Designing a minibinder against a DUF1667 protein

The target is a DUF1667 domain-containing protein from Megasphaera, and the sequence shown may be just one domain of it.

Target sequence: MSTEEKYLNCINCPMGCKIHVTLNADTIITISGNTCPRGEVYARQEIINPQRMLTTTVRIQGGMLPLLPVVSQSTLPKRLIFDCVKVLQGVQIKAPVKMGDVIVHNILNSGVDIIASRDVKEKST

The binding site on the target includes the strand residues T55 to V58, preceded by the loop residues R52 to L54. A helical face contributes K78, I81, F82, V85, K86 and Q89. The site also takes in a nonpolar patch formed by L65, P66, L67 and P69, and a loop carrying R118.

The binder is a helical miniprotein of 88 residues.

Starting sequence: MSVEELVQYFFAYFNGGDDEEFEEVAKMVLKKVKKDPKKVIEVVAEVFGMFDEEMAEKGEEITEILQEFLDNDIDVEEAVEKFKEIRS

The two are predicted to dock like this:
């Protein structure tokens, strides 16, 4: 019998309730610490499909820097982060690039774009 | 997994992971640095140095912690806690 515990901070209201969740084999057993039904809904969604921002680098050719900082436009499912980084490791972009440029559209069919988080100018010859 | 790939994950979780996620990747980096100390330190400095001055300073702090760990001045749990403090 294996029970896992997770602690979350609810983001649905200013109270920021600390929510305690117990699980068995990824099945939610209990949710406590929420002061309203929205806290329980939030905890279930975060447990089922946790969301994370992604910030990393991709290779850039001909730039003043050898790497381009990138960020996800919005949060991505946690389960996709590892594979998203793997996809980005295979990407090569040519300088110049401006902050906000879309580097990968709809990464892994997530609905989320990966964008440049910094300008990278062309290397002078 | 190459050093470059591991550090790319370390950076991603350093900036966007919760403490549990980050600890897992941080421990992998600490294990790798014992095997290939020069390469890990060089790549950490390179990746963190691609951003702004604040991130470059954090990269320097991380490489100092990695050296302390290599010198056996701190253990893995102490190193992870120091990394967490830098994330602030």
């Amino acid at each position: 019998m294996s029970t896992e515990e997770k602690y979350l901070n609810c983001i649905n209201c200013p109270m920021g309730c600390k929510i305690h969740v117990t699980l068995n084999a990824d099945t939610i057993i209990t949710i406590s610490g929420n002061t309203c039904p929205r806290g329980e809904v939030y905890a279930r969604q975060e447990i089922i499909n946790p969301q994370r921002m992604l910030t990393t680098t991709v290779r850039i050719q001909g730039g003043m820097l050898p790497l381009l900082p990138v960020v996800s436009q919005s949060t991505l499912p946690k389960r996709l982060i590892f594979d998203c980084v793997k996809v980005l490791q295979g990407v090569q972009i040519k300088a110049p690039v401006k902050m906000g440029d879309v580097i990968v559209h709809n990464i892994l069919n997530s609905g989320v774009d990966i964008i440049a988080s910094r300008d990278v100018k062309e290397k002078s010859t | 997994m190459s050093v470059e790939e591991l550090v790319q994950y370390f950076f991603a979780y350093f900036n966007g992971g919760d403490d549990e996620e980050f600890e897992e990747v941080a421990k992998m980096v600490l294990k790798k640095v014992k095997k290939d100390p020069k390469k890990v330190i060089e790549v950490v400095a390179e990746v963190f140095g691609m951003f702004d001055e604040e991130m470059a300073e954090k990269g320097e702090e991380i490489t100092e912690i990695l050296q302390e760990f290599l010198d056996n001045d701190i253990d893995v749990e102490e190193a992870v806690e120091k990394f967490k403090e830098i994330r602030s």

At the start, binder helix 1 lies against the target's strand and helical face, while binder M50 and F51 in helix 3 reach the nonpolar patch and R118. Binder D18 and E21 supply salt bridges. All structures and binding outcomes here are computed rather than measured. Each mutant is made from, and compared with, the current lead, meaning the best design so far. Mutations are always in the binder.

1. In helix 1, Y13 rests against target I81. What does Y13I do to predicted binding? Result: The mutant is predicted to bind more weakly, and the starting design remains the current lead. The mutant cannot be placed reliably on the target, so its contacts are unknown. Isoleucine is shorter than tyrosine and branches close to the backbone, so it may be a poor substitute for the ring.

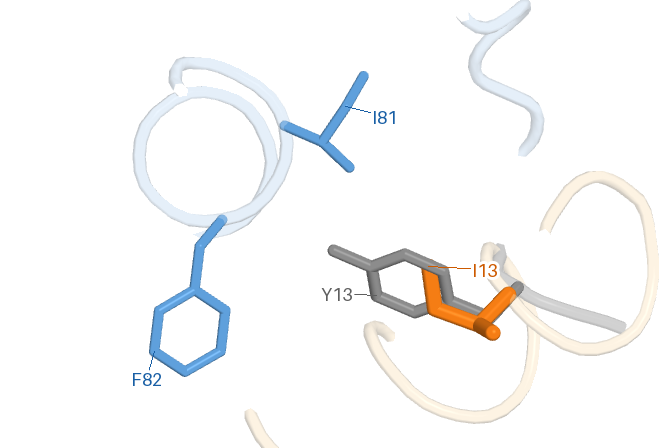
Y13I is shown with target I81 and F82, with the old side chain in gray, the new one in orange and target residues in blue. Throughout, dashed lines are the polar contacts of just the one model drawn; some don't hold up in repeat predictions, and the text doesn't count them.

2. Also in helix 1, F11 lies against target T55 and T56, while A12 only grazes target L54, T55, T56 and V85. How do F11V and A12G fare together? Result: Predicted affinity falls, and neither mutation is kept. No trustworthy binding arrangement emerges. Both mutations remove side-chain bulk and introduce residues less suited to a helix, so either could be responsible.

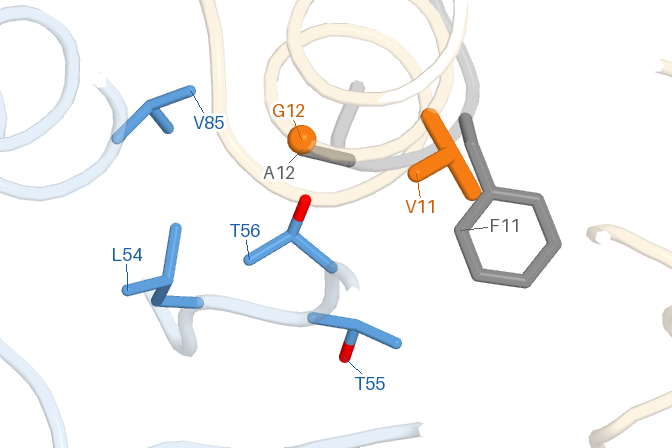
F11V and A12G are shown with target L54, T55, T56 and V85.

3. In helix 3, M50 touches target P66 and L67, and its backbone forms a hydrogen bond with target R118. What follows from M50V? Result: The mutant is predicted to bind far more tightly and becomes the current lead. V50 keeps the hydrogen bond and sits against target L67 and P69. Binder E46 now meets target P66 and L67, and binder F51 reaches target T56, although the salt bridge from binder D18 to target R52 is lost. Compact valine probably fits this nonpolar patch better than long, flexible methionine.

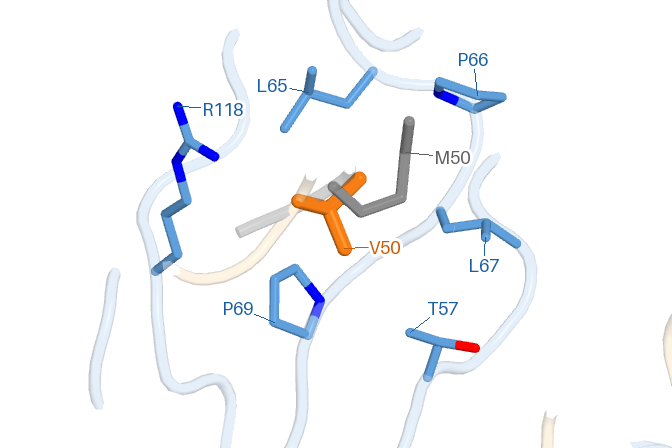
M50V is shown with target T57, L65, P66, L67, P69 and R118.

4. V33, in helix 2, has no lasting contact with the target. What is the effect of V33L? Result: The predicted effect is positive, and L33 joins V50 in the current lead. Leucine makes no lasting contact either, and the hydrogen bond from binder Q8 to target T57 disappears, so the contacts do not explain the gain. Leucine favors helices more than valine does and may support the binder's own fold.

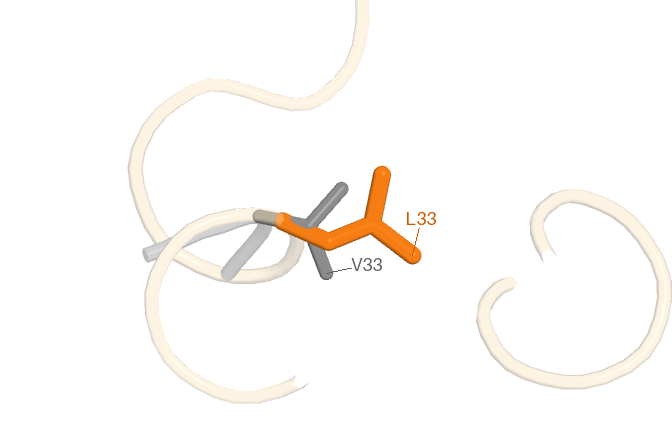
V33L is shown with no target residue near enough to be drawn.

5. In helix 1, Y9 leans on target F82 and V85 and forms a hydrogen bond to the F82 backbone, while G16 just brushes target R52 and M53. What happens with Y9L and G16A? Result: Predicted affinity is about the same, and the current lead stands. L9 keeps the nonpolar contacts but cannot make the hydrogen bond, and A16 rests on target R52. Binder Y13 now bonds to the target F82 backbone, and binder Q8 regains its bond to target T57. These gains and losses may cancel.

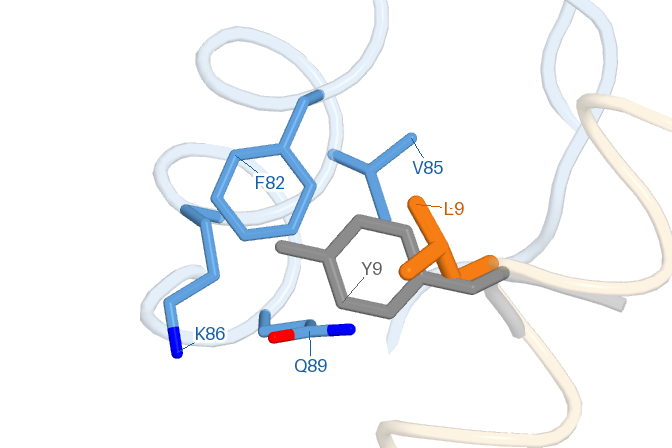
Y9L is shown with target F82, V85, K86 and Q89.

6. F11 still contacts target T55 and T56, and V47 in helix 3 makes glancing contact with target T57 and L67. How does a mutant carrying F11M and V47T compare? Result: It is a better predicted binder, and both mutations enter the current lead. M11 touches target T56, while T47 stays on the fringe of the interface. Binder A12 gains a backbone-to-backbone hydrogen bond with target T55, binder Q8 meets target Q89, and binder V50 reaches target L65. The salt bridge from binder E21 to target K78 is lost. Flexible methionine may let helix 1 settle against the strand, but neither mutation can be credited alone.

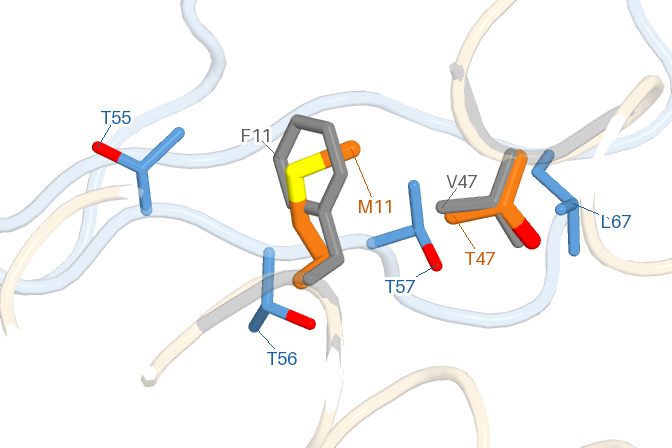
F11M and V47T are shown with target T55, T56, T57 and L67.

7. N15, in helix 1, sits against target T55. What does the negative charge of N15D do? Result: The predicted effect is neutral, and N15 stays. D15 keeps the contact and adds a hydrogen bond to target T55, and binder E21 pairs with target K78 again. The new polar interactions may only repay the cost of drawing charged groups away from water.

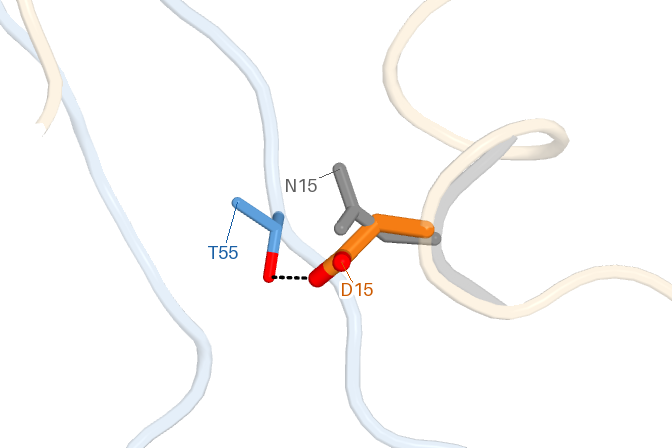
N15D is shown with target T55.

8. E5, in helix 1, touches target Q89 and bonds to it through the binder backbone. V50 contacts target L65, P66, L67 and P69, and its backbone bonds to target R118. What comes of shortening both, with E5D and V50A? Result: The pair is predicted to destabilize the complex and is dropped. D5 preserves the interactions with Q89. A50 keeps the R118 bond but touches only L67 in the patch, and binder E46 loses contact with target P66 and L67. Alanine is plausibly too small for this surface, though E5D may share the blame.

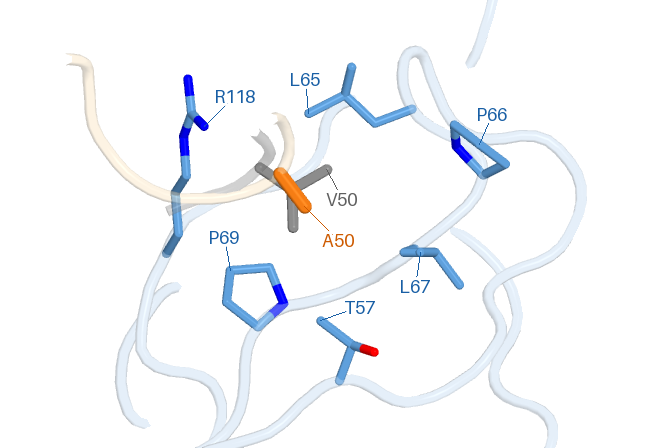
V50A is shown with target T57, L65, P66, L67, P69 and R118.

9. N15R puts a long, positively charged side chain where asparagine meets target T55. How does predicted affinity respond? Result: It holds roughly steady, and the current lead is unchanged. R15 still touches T55, and the salt bridge from binder E21 to target K78 reappears. Since neutral, negative and positive residues perform alike, charge seems to matter little here.

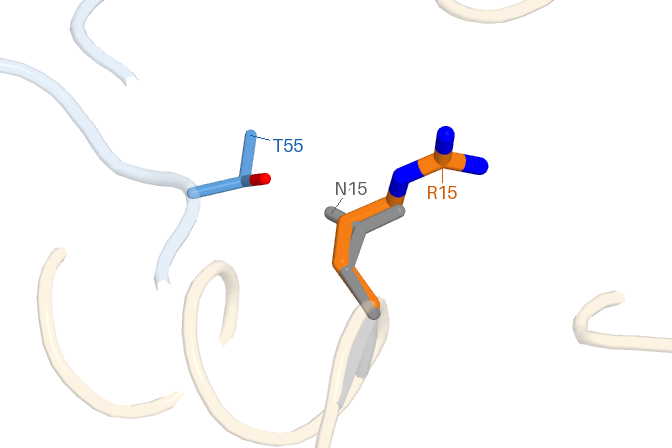
N15R is shown with target T55.

10. In helix 3, E46 lies along target P66 and L67. What does E46T do? Result: The mutant is predicted to bind about as tightly as the current lead and is not adopted. T46 touches the same target residues, which suggests that this contact needs neither the charge nor the length of glutamate.

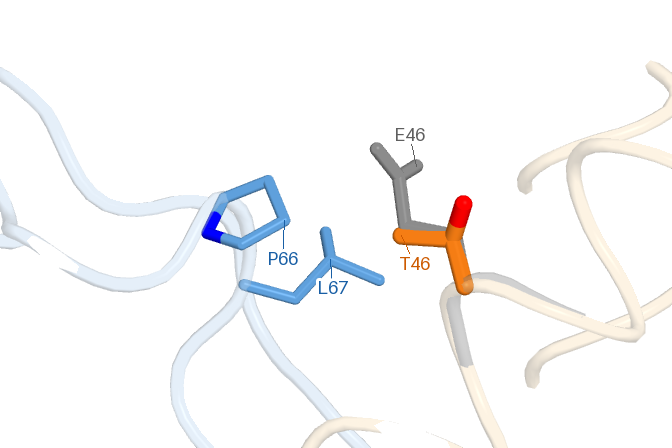
E46T is shown with target P66 and L67.

11. In the current lead, Q8 of helix 1 bonds through its backbone to target T56 and through its side chain to the backbone of target T57, and it also touches target Q89. What is the outcome of Q8Y? Result: Predicted affinity falls sharply, so Q8 stays. Y8 keeps the T56 bond and the Q89 contact but loses the bond to T57. Binder A12 also loses its backbone bond with target T55, and binder V50 parts from target P66. The bulky ring probably cannot fit where the slender glutamine does, and so shifts helix 1 against the strand.

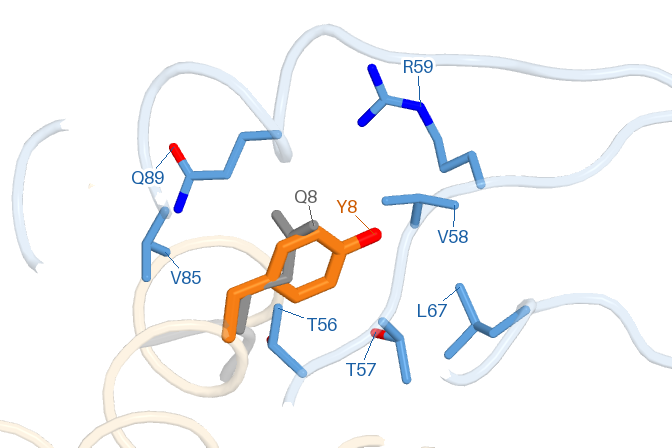
Q8Y is shown with target T56, T57, V58, R59, L67, V85 and Q89.

12. E5 has its contact and backbone bond with target Q89, and the binder loop residue D18 now forms a salt bridge with target K78. What happens when E5Q and D18S remove both charges? Result: The mutant is a poorer predicted binder, and neither mutation is carried forward. Q5 interacts with Q89 as before, but S18 has no lasting target contact. Binder Q8 slips from target Q89, and binder V50 from target P66. Losing the D18 salt bridge is a plausible cause, even though binder E21 takes up K78, but E5Q may also contribute.

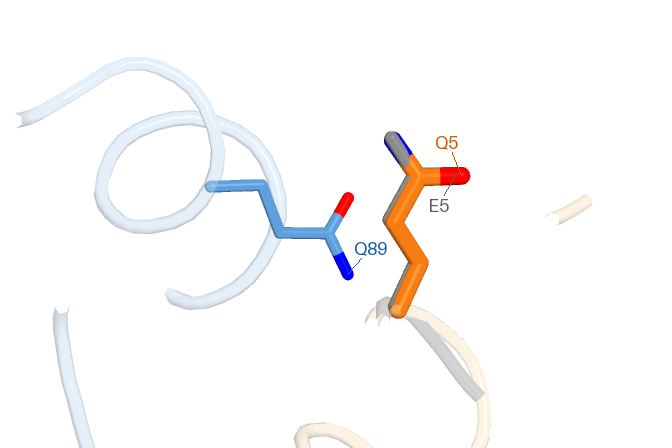
E5Q is shown with target Q89.

13. V50 nestles among target L65, P66, L67 and P69, with its backbone bonded to target R118. How does V50Y fare? Result: The predicted effect is negative, and valine is retained. Y50 keeps the hydrogen bond and most of the patch but loses P69. Binder E46 leaves target P66 and L67, and binder Q8 leaves target Q89. Taken with the methionine and alanine designs, this suggests that the patch prefers a compact nonpolar side chain of moderate size.

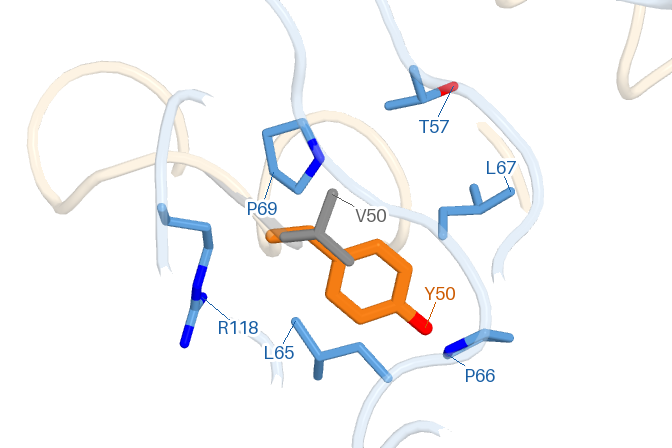
V50Y is shown with target T57, L65, P66, L67, P69 and R118.

14. With E5 engaging target Q89 and D18 paired with target K78, what do E5F and D18S do together? Result: The mutant is predicted to bind far more weakly and is set aside. F5 spreads over target F82, V85, K86 and Q89 but loses the backbone bond to Q89, and S18 again finds no steady partner. Binder Y9 loses its hydrogen bond to target F82, and binder Q8 and V50 lose contact with target Q89 and P66, respectively. Binder M1 gains a contact with target F82, and binder E21 forms salt bridges with target R52 and K78, without making up the loss. This mutant differs from mutant 12 only at position 5, so phenylalanine appears to cause the extra penalty, perhaps by crowding helix 1.

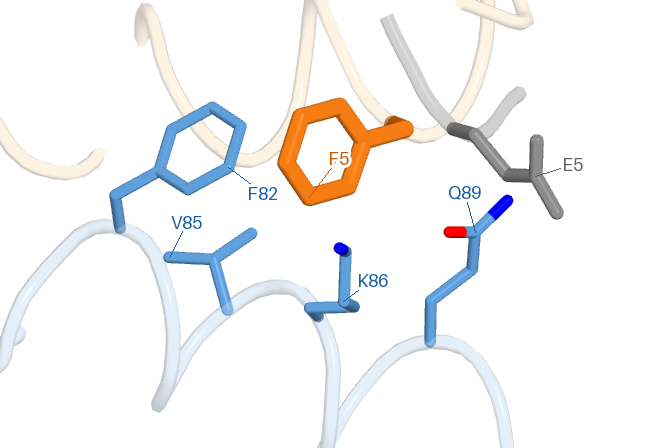
E5F is shown with target F82, V85, K86 and Q89.

15. E46A trims the side chain lying along target P66 and L67 down to a methyl group. What is the effect? Result: Predicted affinity is essentially unchanged, and E46 stays. A46 only skims target L67, while binder E21 regains its salt bridge with target K78. Together with E46T, this implies that the contacts at position 46 contribute little.

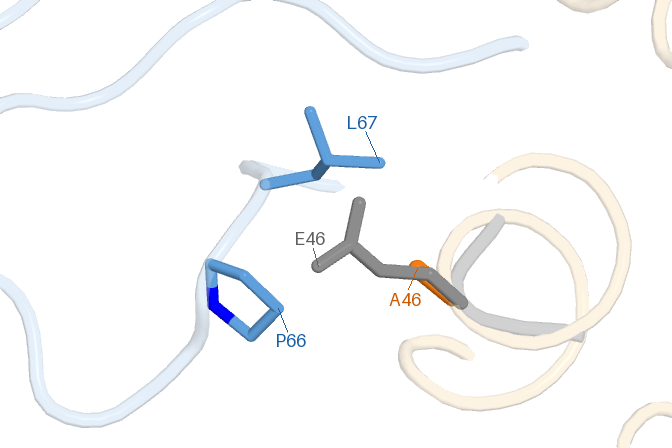
E46A is shown with target P66 and L67.

16. In helix 1, A12 shares a backbone-to-backbone hydrogen bond with target T55. What does A12G do on its own? Result: It is predicted to destabilize the complex greatly, and A12 is kept. The mutant's position on the target is too uncertain to assign contacts. Glycine can in principle make the same bond, so the likely cause is a more flexible helix or the missing methyl group. A12G may therefore also have hurt mutant 2, though that mutant comes from a different parent.

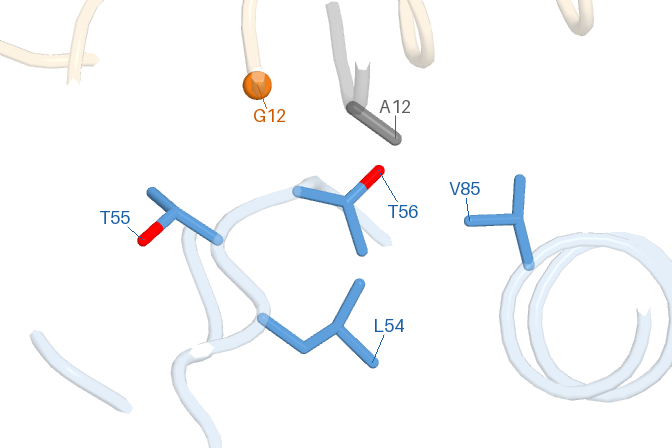
A12G is shown with target L54, T55, T56 and V85.

The best design overall is mutant 6, which carries F11M, V33L, V47T and M50V. It is predicted to bind far more tightly than the starting design, and its interface is modelled with confidence.

Final sequence: MSVEELVQYFMAYFNGGDDEEFEEVAKMVLKKLKKDPKKVIEVVAETFGVFDEEMAEKGEEITEILQEFLDNDIDVEEAVEKFKEIRS

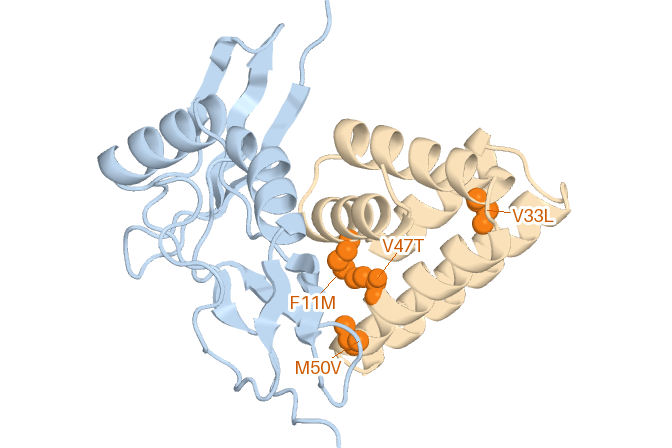
The whole final complex is shown with the target in pale blue, the binder in pale orange and the side chains that differ from the start as orange spheres.

Against this target, the predictions favor a binder helix seated closely along the strand at T55 to T57. Binder position 8 is best served by glutamine, whose amide can bond to the target backbone, and position 12 by small, helix-forming alanine. Binder M11 is favored in combination with T47. On the target's helical face, binder Y13 covers I81, and binder position 9 covers F82 and V85 with tyrosine or, alongside G16A, leucine. The predictions also favor keeping the acidic pair of binder E5, beside target Q89, and binder D18, beside target K78.

At the target's nonpolar patch, the clearest predicted preference is for valine at binder position 50, next to F51, with both backbones bonded to target R118. Binder positions 15 and 46 tolerate varied side chains, and L33 is favored despite lacking steady target contact. The predictions argue against glycine at 12, isoleucine at 13, aromatic rings at 5 and 8, and long or bulky residues at 50, where alanine may be too small.